Minibinder edits against the ribosomal silencing factor RsfS

Target, RsfS from Spirochaetota: MKKEQEIAKEFIKILDDKKVEDISCIMISEALPIADYFIIGTVQSSHQVSAIVKEAEDLARKFNFRIINRHATEQNGWFLLDFNIVIIHLFTPEMREYYQLENLWKKYAVNKESLEPLKH

Starting binder, 94 residues: MKIVRNLSEEEKEELYQKIIDFLREARRRGKLTSRIRAQAFLMLAAVEQGKVEEFEYDDEKLVLEAPTPEDDGYFVYEIDVDGRAKSELRKREQ

The two are predicted to dock like this:
Amino acid sequence: MKKEQEIAKEFIKILDDKKVEDISCIMISEALPIADYFIIGTVQSSHQVSAIVKEAEDLARKFNFRIINRHATEQNGWFLLDFNIVIIHLFTPEMREYYQLENLWKKYAVNKESLEPLKH
Amino acid sequence: MKIVRNLSEEEKEELYQKIIDFLREARRRGKLTSRIRAQAFLMLAAVEQGKVEEFEYDDEKLVLEAPTPEDDGYFVYEIDVDGRAKSELRKREQ
Repeated sequence: MKKEQEIAKEFIKILDDKKVEDISCIMISEALPIADYFIIGTVQSSHQVSAIVKEAEDLARKFNFRIINRHATEQNGWFLLDFNIVIIHLFTPEMREYYQLENLWKKYAVNKESLEPLKH
Repeated sequence: MKIVRNLSEEEKEELYQKIIDFLREARRRGKLTSRIRAQAFLMLAAVEQGKVEEFEYDDEKLVLEAPTPEDDGYFVYEIDVDGRAKSELRKREQ
């Protein structure tokens, strides 16, 4: 398993353990050479996000990642966790529906457990 | 740059390409920060859905405005090739 895949799976596990809903994973490196994975999920509050950030930072240290944004960037129901090669977008339900970010790169979506491409 | 509320498919492609060109130029300059990447992705999503009220760009900077979900305000997104990115929420006049 590639290092970036292992990292993405570990972040997805954190999100799943914290009850993030509708988790999607996009192998964005296939579309743009600026990151390897986007992980997108739905959260209900900034409190839930804070719990995720704490575990995500611990995971980042385990992989010797430099945490570029140590605090989630919050903007009206959008929370960004940037770990350089993996970028996590957490949205409230309203903002998830508004942006529909995963639809932009739907053909690069992967199964969240295996990271294998989804059927188009 | 013309103010548009609902983009044509041609306008979407133009803005999409312009945003990608900004990302490439910022990378070429060694200024592709996480904030630019994050902001550009939200701007691309807004463009794809035609949720652009106004945009303005030159060779160094792009500014894009998109309505909030309830259309009681709008987001202002800005990126430049020198690694700056910002966003703000503005309320509409009542």

The site on the target combined a strand surface (including Trp78, Leu80, Asp82 and Phe91), a helical stretch from Glu94 to Leu104, and loop residues such as Ile34 and Trp105. The binder lay across it mainly with its second helix. All structures and binding outcomes here were computed, not measured. Each step edited the current lead, the best binder so far, and only an improvement replaced it. Residues belong to the binder unless identified as the target's.

In the first step, variant p.Arg27Gly was predicted to be affinity-preserving. Arg27, in the first helix, had rested against target Pro33 and hydrogen-bonded to its backbone. Glycine kept neither interaction, which suggested that this contact contributed little.

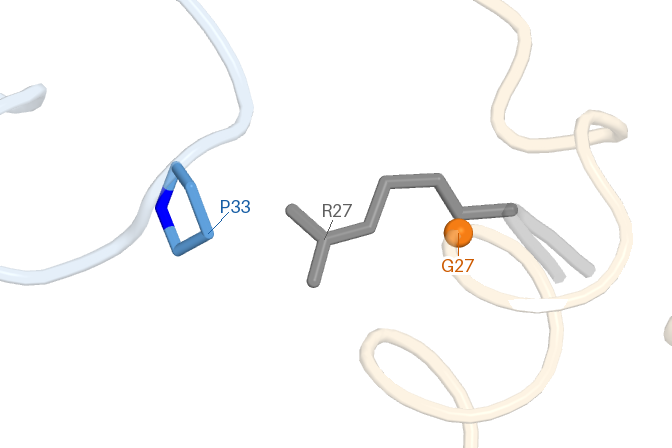
The p.Arg27Gly edit near target Pro33, with the old side chain in gray, the new one in orange and target residues in blue. Only one of the repeated predictions is pictured each time, with dashes for its possible hydrogen bonds; some don't hold up in repeat predictions, and the text doesn't count them.

Given p.Arg35Met, the model expected unaltered binding. Arg35, in the second helix, had only grazed target Thr73, whereas the uncharged methionine settled against it. Elsewhere, Tyr16 reached target Leu104 and Gln49 lost its packing with target Tyr99. The starting design remained the lead.

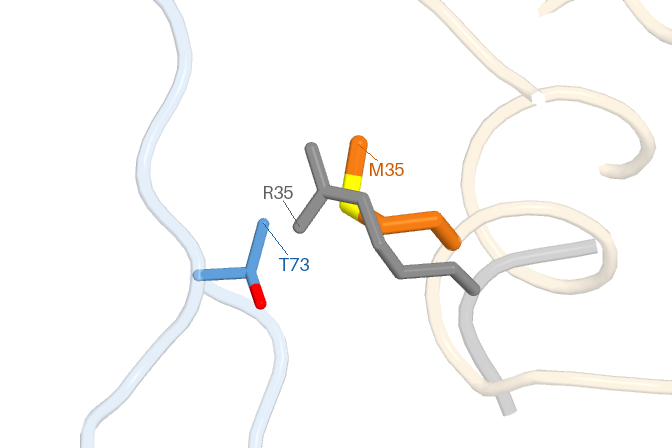
The p.Arg35Met edit beside target Thr73.

Pairing p.Leu32Trp with p.Arg37His gave a neutral change in predicted binding. Tryptophan at loop position 32 touched target Ile34, as leucine had. Arg37, in the second helix, had formed a salt bridge with target Asp82 and hydrogen bonds to the backbone of target Ile34 and Asn84. The shorter, mostly uncharged histidine held no lasting contact. The contacts did not explain why that loss was tolerated, and compensation by tryptophan could not be excluded.

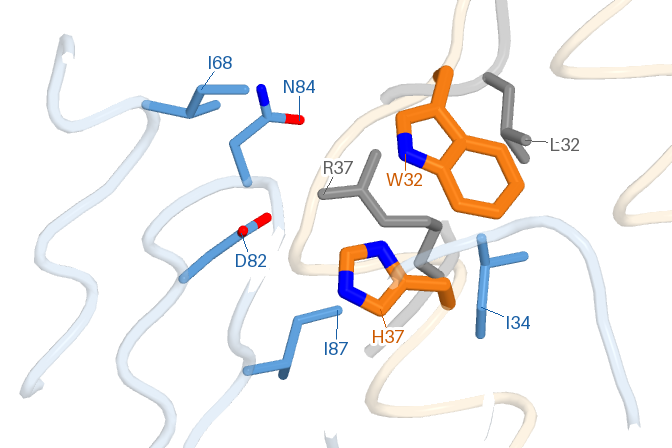
The p.Leu32Trp and p.Arg37His edits, with target Ile34, Asp82 and Asn84.

Taken alone, the p.Ser34Lys variant was predicted to bind less tightly than the current lead. Ser34, early in the second helix, had sat against target Ile68 and hydrogen-bonded to target Asp82. With lysine, the binder could not be placed reliably. A positive charge might seem suited to an aspartate, but the long side chain may not have fitted.

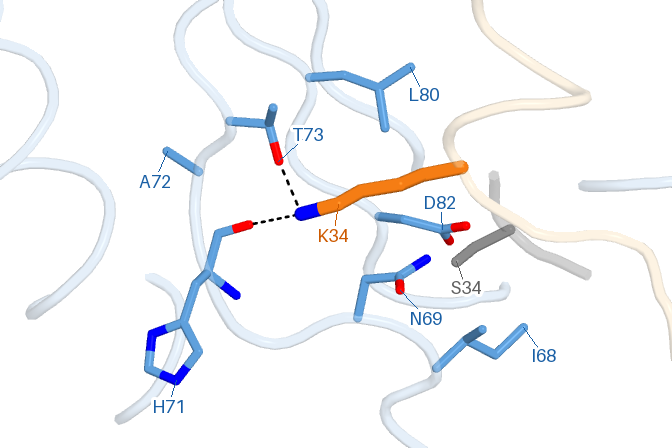
The p.Ser34Lys edit among target Ile68, Asn69, Leu80 and Asp82.

Variant p.Arg37Lys was computed to be affinity-enhancing and became the current lead. Lysine kept the salt bridge to target Asp82, while giving up arginine's backbone hydrogen bonds and its contact with target Ile34. Tyr16 gained contact with target Leu104, and Ser34 with target Asn69. The slimmer cation perhaps let the helix seat better while still pairing with the acid.

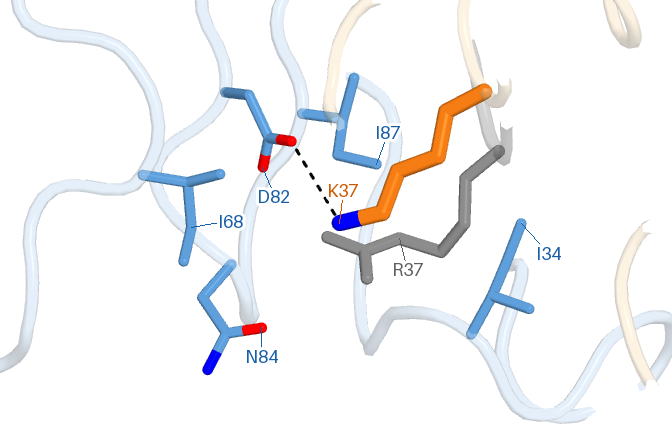
The p.Arg37Lys edit, with target Ile34, Asp82 and Asn84.

With p.Ser34Leu and p.Leu44Ile together, the model expected diminished binding. Leu34 spread over target Ile68, Arg70, Leu80 and Asp82, but could not offer serine's hydrogen bond. Further along the helix, Ile44 kept target Trp105 and lost target Leu104. Either edit could have been responsible, although pressing a hydrocarbon against a carboxylate in place of a hydroxyl was a plausible cost.

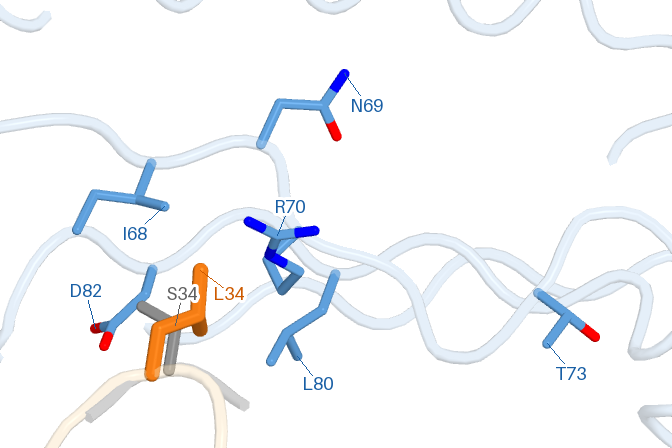
The p.Ser34Leu edit among target Ile68, Arg70, Leu80 and Asp82.

The prediction for p.Lys37Met was a setback. Methionine, similar in length but uncharged, lay against target Ile34, Asp82 and Ile87 with no salt bridge. Ser34 also lost its packing with target Asp82, and Phe41 with target Ile87. Lysine's charge therefore seemed useful, though the earlier histidine variant showed that the bridge was not always indispensable.

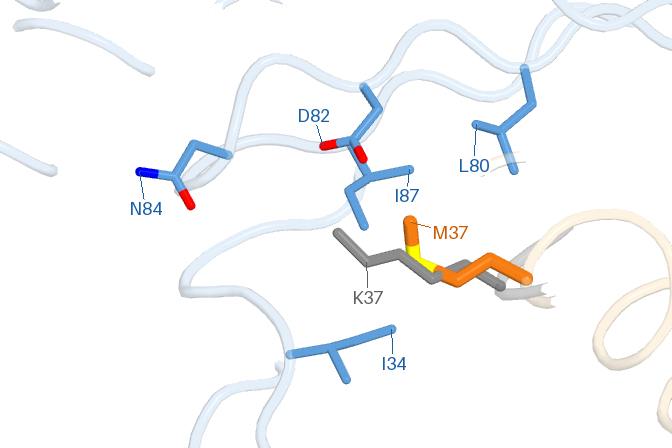
The p.Lys37Met edit facing target Ile34, Asp82 and Ile87.

On its own, p.Gln49Ala was expected to bind about as tightly as the current lead. Gln49, late in the second helix, had hydrogen-bonded to the backbone of target Tyr98 and Tyr99. Alanine fell short of both, and Leu44 slipped off target Leu104. Such hydrogen bonds may gain little over those the same groups make with water.

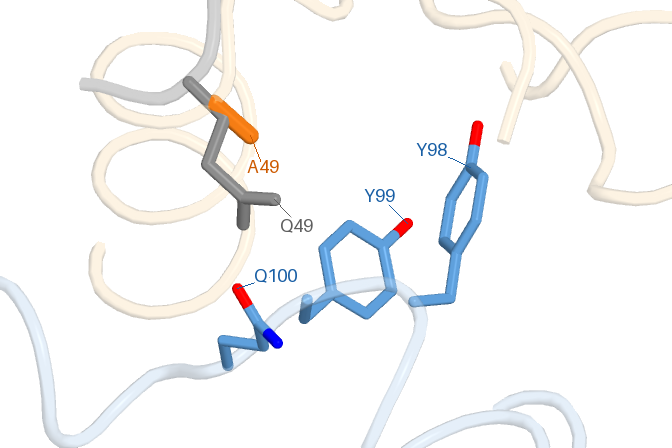
The p.Gln49Ala edit near target Tyr98, Tyr99 and Gln100.

The variant carrying p.Ser34Glu and p.Pro69Ala was predicted to be strongly affinity-lowering. Glu34 still touched target Asn69 and Asp82, but replaced the hydrogen bond with a negative charge beside that aspartate. Ala69, in a loop, kept proline's contact with target Tyr98. Gln39 gained a hydrogen bond to target Gln75, while Leu32 left target Ile34. Charge repulsion was the likeliest cause, though the edits were not separated.

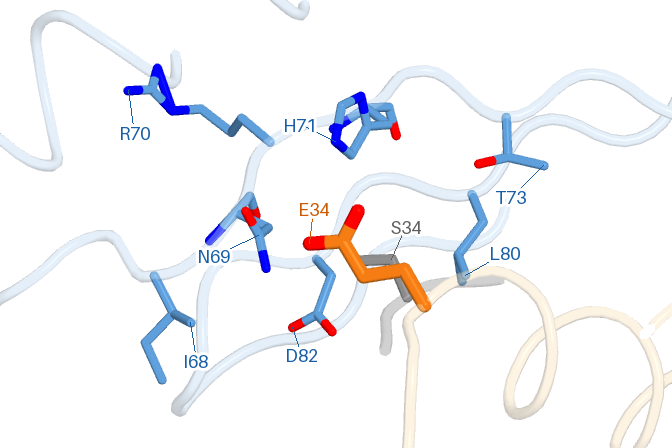
The p.Ser34Glu edit, with target Asn69 and Asp82.

Given p.Gln39Ile, the model expected essentially unchanged binding. Neither the lead's glutamine nor the isoleucine engaged the target consistently from this second-helix position, so the change in polarity had little to act on. Leu44 again lost target Leu104 without evident cost.

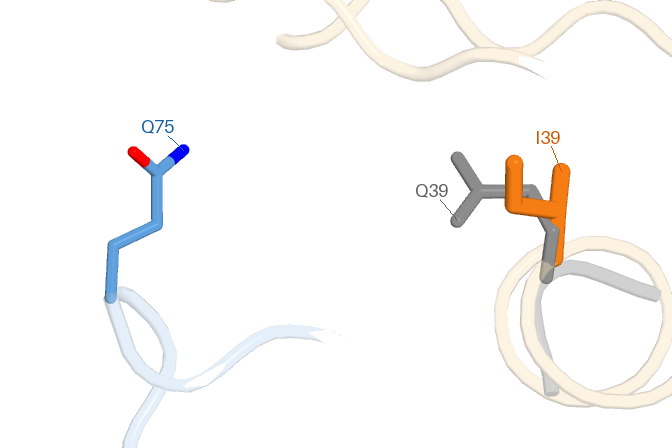
The p.Gln39Ile edit near target Gln75.

For p.Pro69Leu, the computed result was a neutral change. Leucine preserved the loop's contact with target Tyr98 and extended to target Glu94, while Leu44 lost target Leu104. Extra hydrocarbon beside a charged residue apparently offered little, and the lead still carried only p.Arg37Lys.

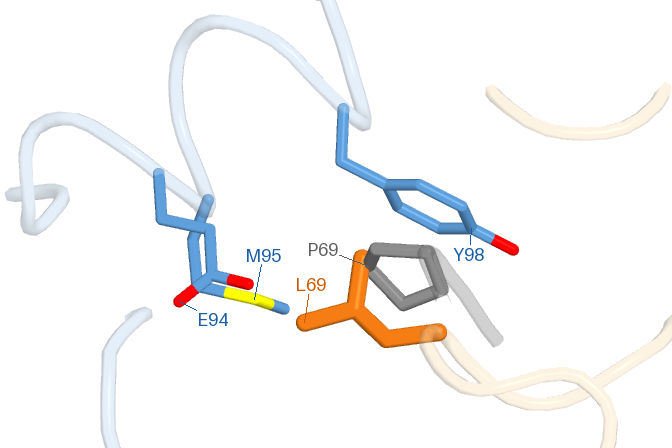
The p.Pro69Leu edit beside target Glu94, Met95 and Tyr98.

Taken together, p.Arg35Glu and p.Ala38Gly were predicted to bind more tightly than the current lead, and both were carried forward. Glu35 lost arginine's faint contact with target Thr73. Ala38 had rested on target Trp78, whereas glycine only brushed target Trp78 and Leu80. Lys37 gained contact with target Ile34. Removing a methyl group may have let the helix approach more closely, but the contacts gave no clear explanation, and neither edit could be credited alone.

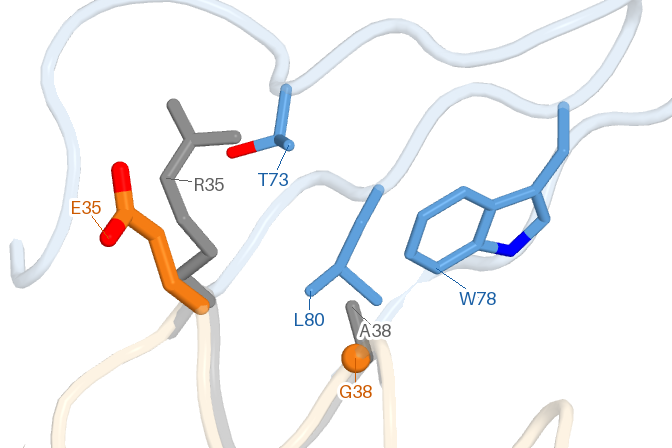
The p.Arg35Glu and p.Ala38Gly edits, with target Thr73, Trp78 and Leu80.

Variant p.Ser34Arg was modelled as sharply affinity-lowering. Arginine touched target Asp82 without forming a salt bridge, and lost both serine's hydrogen bond and the contact with target Asn69. Positive, negative and nonpolar replacements had now all appeared in poorer variants. All were larger than serine, suggesting a tight space suited to a small hydrogen-bond donor.

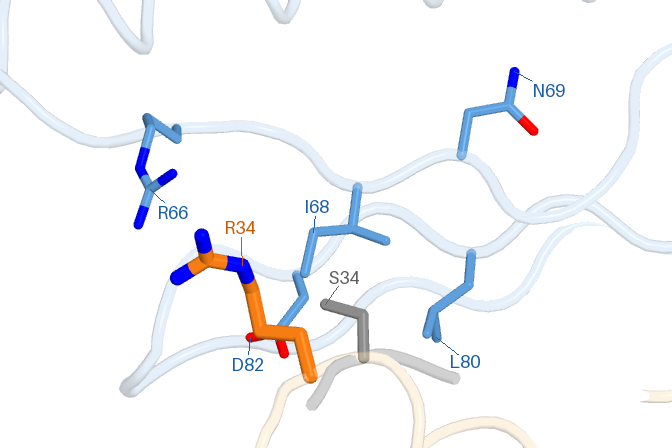
The p.Ser34Arg edit, with target Ile68, Asn69 and Asp82.

Given p.Ser87Asn, the model expected binding to stay level. Ser87, on the fifth strand, had hydrogen-bonded to target Gln75, while asparagine only skimmed target Gln75 and Asn76. That polar contact appeared dispensable.

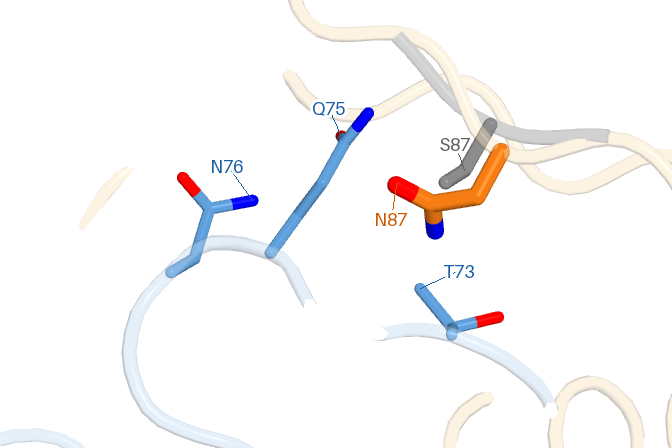
The p.Ser87Asn edit near target Gln75 and Asn76.

The prediction for p.Phe41Thr was an improvement, making it the current lead. Phe41, midway along the second helix, had contacted target Ile34, Phe38, Ile87 and His89. Threonine kept target Phe38 and His89 and picked up target Leu101 and Trp105. Around it, Leu23 reached target Ile34, Lys37 reached target Ile87 and Leu44 reached target Leu32, although Ser34 lost target Asn69 and Leu44 lost target Leu104. An aromatic ring would seem natural in this largely hydrophobic patch, but the smaller side chain probably allowed its neighbours to close in.

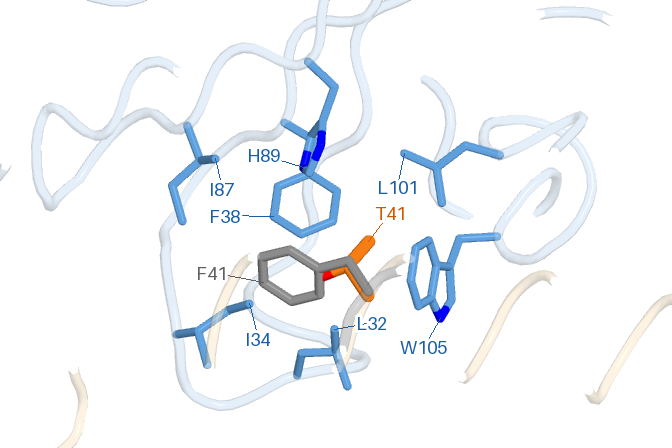
The p.Phe41Thr edit among target Ile34, Phe38, Ile87, His89, Leu101 and Trp105.

By itself, p.Leu42Trp was expected to bind far less tightly than the current lead. Leu42 had nestled among target Trp78, Phe91 and Tyr99, and tryptophan retained only target Trp78. The adjacent Thr41 shifted onto that same residue, leaving target Phe38 and Trp105, and Gln39 lost a hydrogen bond it had by then formed with target Gln75. The indole was probably too large for this aromatic pocket and displaced the helix.

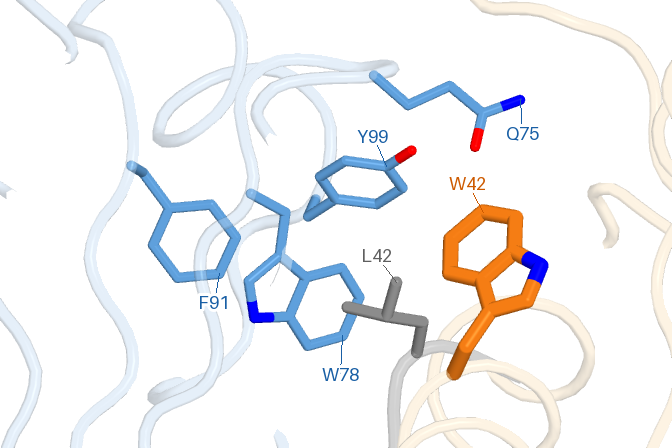
The p.Leu42Trp edit facing target Trp78, Phe91 and Tyr99.

The variant combining p.Ala46Met and p.Phe75Lys was predicted to be affinity-preserving. Met46 reached from the second helix to target Tyr98 and Tyr99, where alanine had made no regular contact. On the fourth strand, Phe75 had covered target Asn76, Met95 and Tyr98, while lysine made only glancing contacts. A gain may have offset a loss, or both changes may have mattered little.

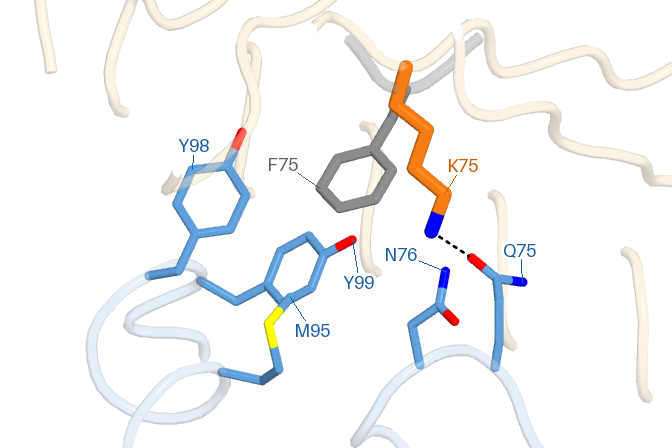
The p.Phe75Lys edit, with target Asn76, Met95, Tyr98 and Tyr99.

Given p.Val81Ile, the model expected no real change in binding. This loop position lay away from the target with either side chain, consistent with the result. Ala45 lost contact with target Tyr99 at no apparent cost.

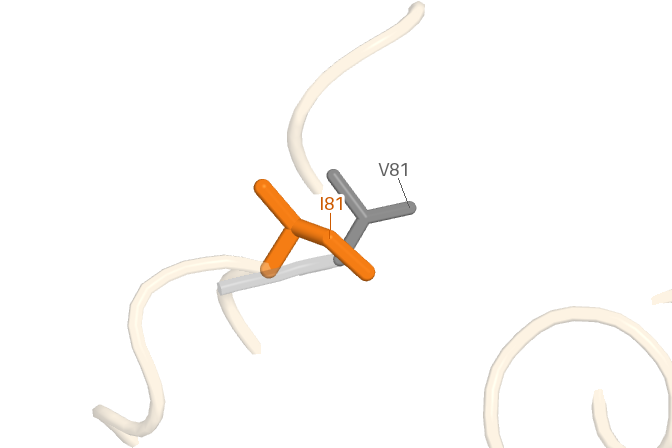
The p.Val81Ile edit, with no target residue close enough to be drawn.

For p.Lys51Arg with p.Phe75Met, the computed outcome was neutral. Arginine at loop position 51 lay against target Tyr98, as lysine had. Met75 lost the ring's contacts with target Met95 and Tyr98 and only brushed target Gln75 and Asn76. With the lysine result, this suggested that position 75 did not require an aromatic ring, though neither replacement was tested alone.

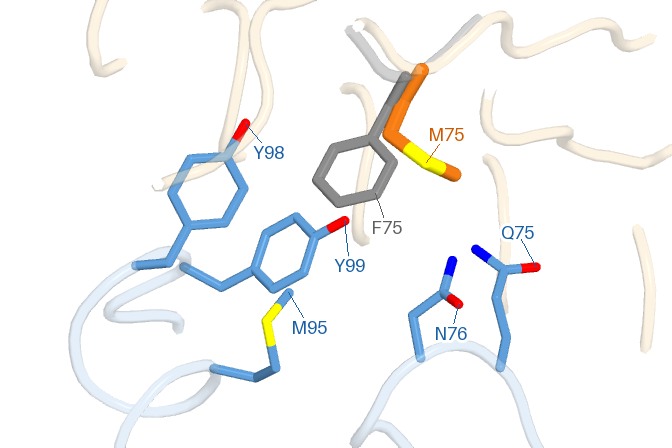
The p.Phe75Met edit, with target Gln75, Asn76, Met95 and Tyr98.

The best design overall carried p.Arg35Glu, p.Arg37Lys, p.Ala38Gly and p.Phe41Thr. It was predicted to bind far better than the starting design, with a confidently modelled interface.

Final binder: MKIVRNLSEEEKEELYQKIIDFLREARRRGKLTSEIKGQATLMLAAVEQGKVEEFEYDDEKLVLEAPTPEDDGYFVYEIDVDGRAKSELRKREQ

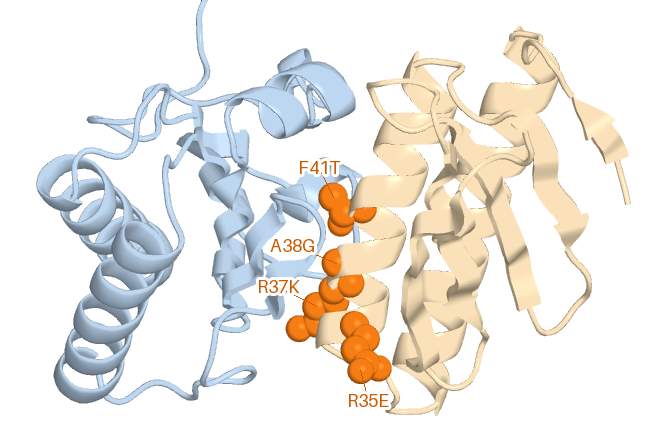
The whole final complex, with the target in pale blue, the binder in pale orange and side chains that differ from the start as orange spheres.

The predictions favored a closely fitting second helix with modest side chains facing RsfS. Target Asp82 was best served by a small hydrogen-bond donor at position 34 (serine) and a slender cation at 37 (lysine). They favored compact threonine over phenylalanine at 41, against target Phe38, His89, Leu101 and Trp105, and a medium aliphatic residue, leucine, at 42 among target Trp78, Phe91 and Tyr99. Glu35 and Gly38 were favored as a pair. Positions 27, 39, 49, 69, 75, 81 and 87 tolerated the replacements tried, and extra contacts at the margins brought no predicted gain. The predictions argued against bulk at 34 or 42, against exchanging Lys37 for a nonpolar residue, and probably against an acid beside target Asp82.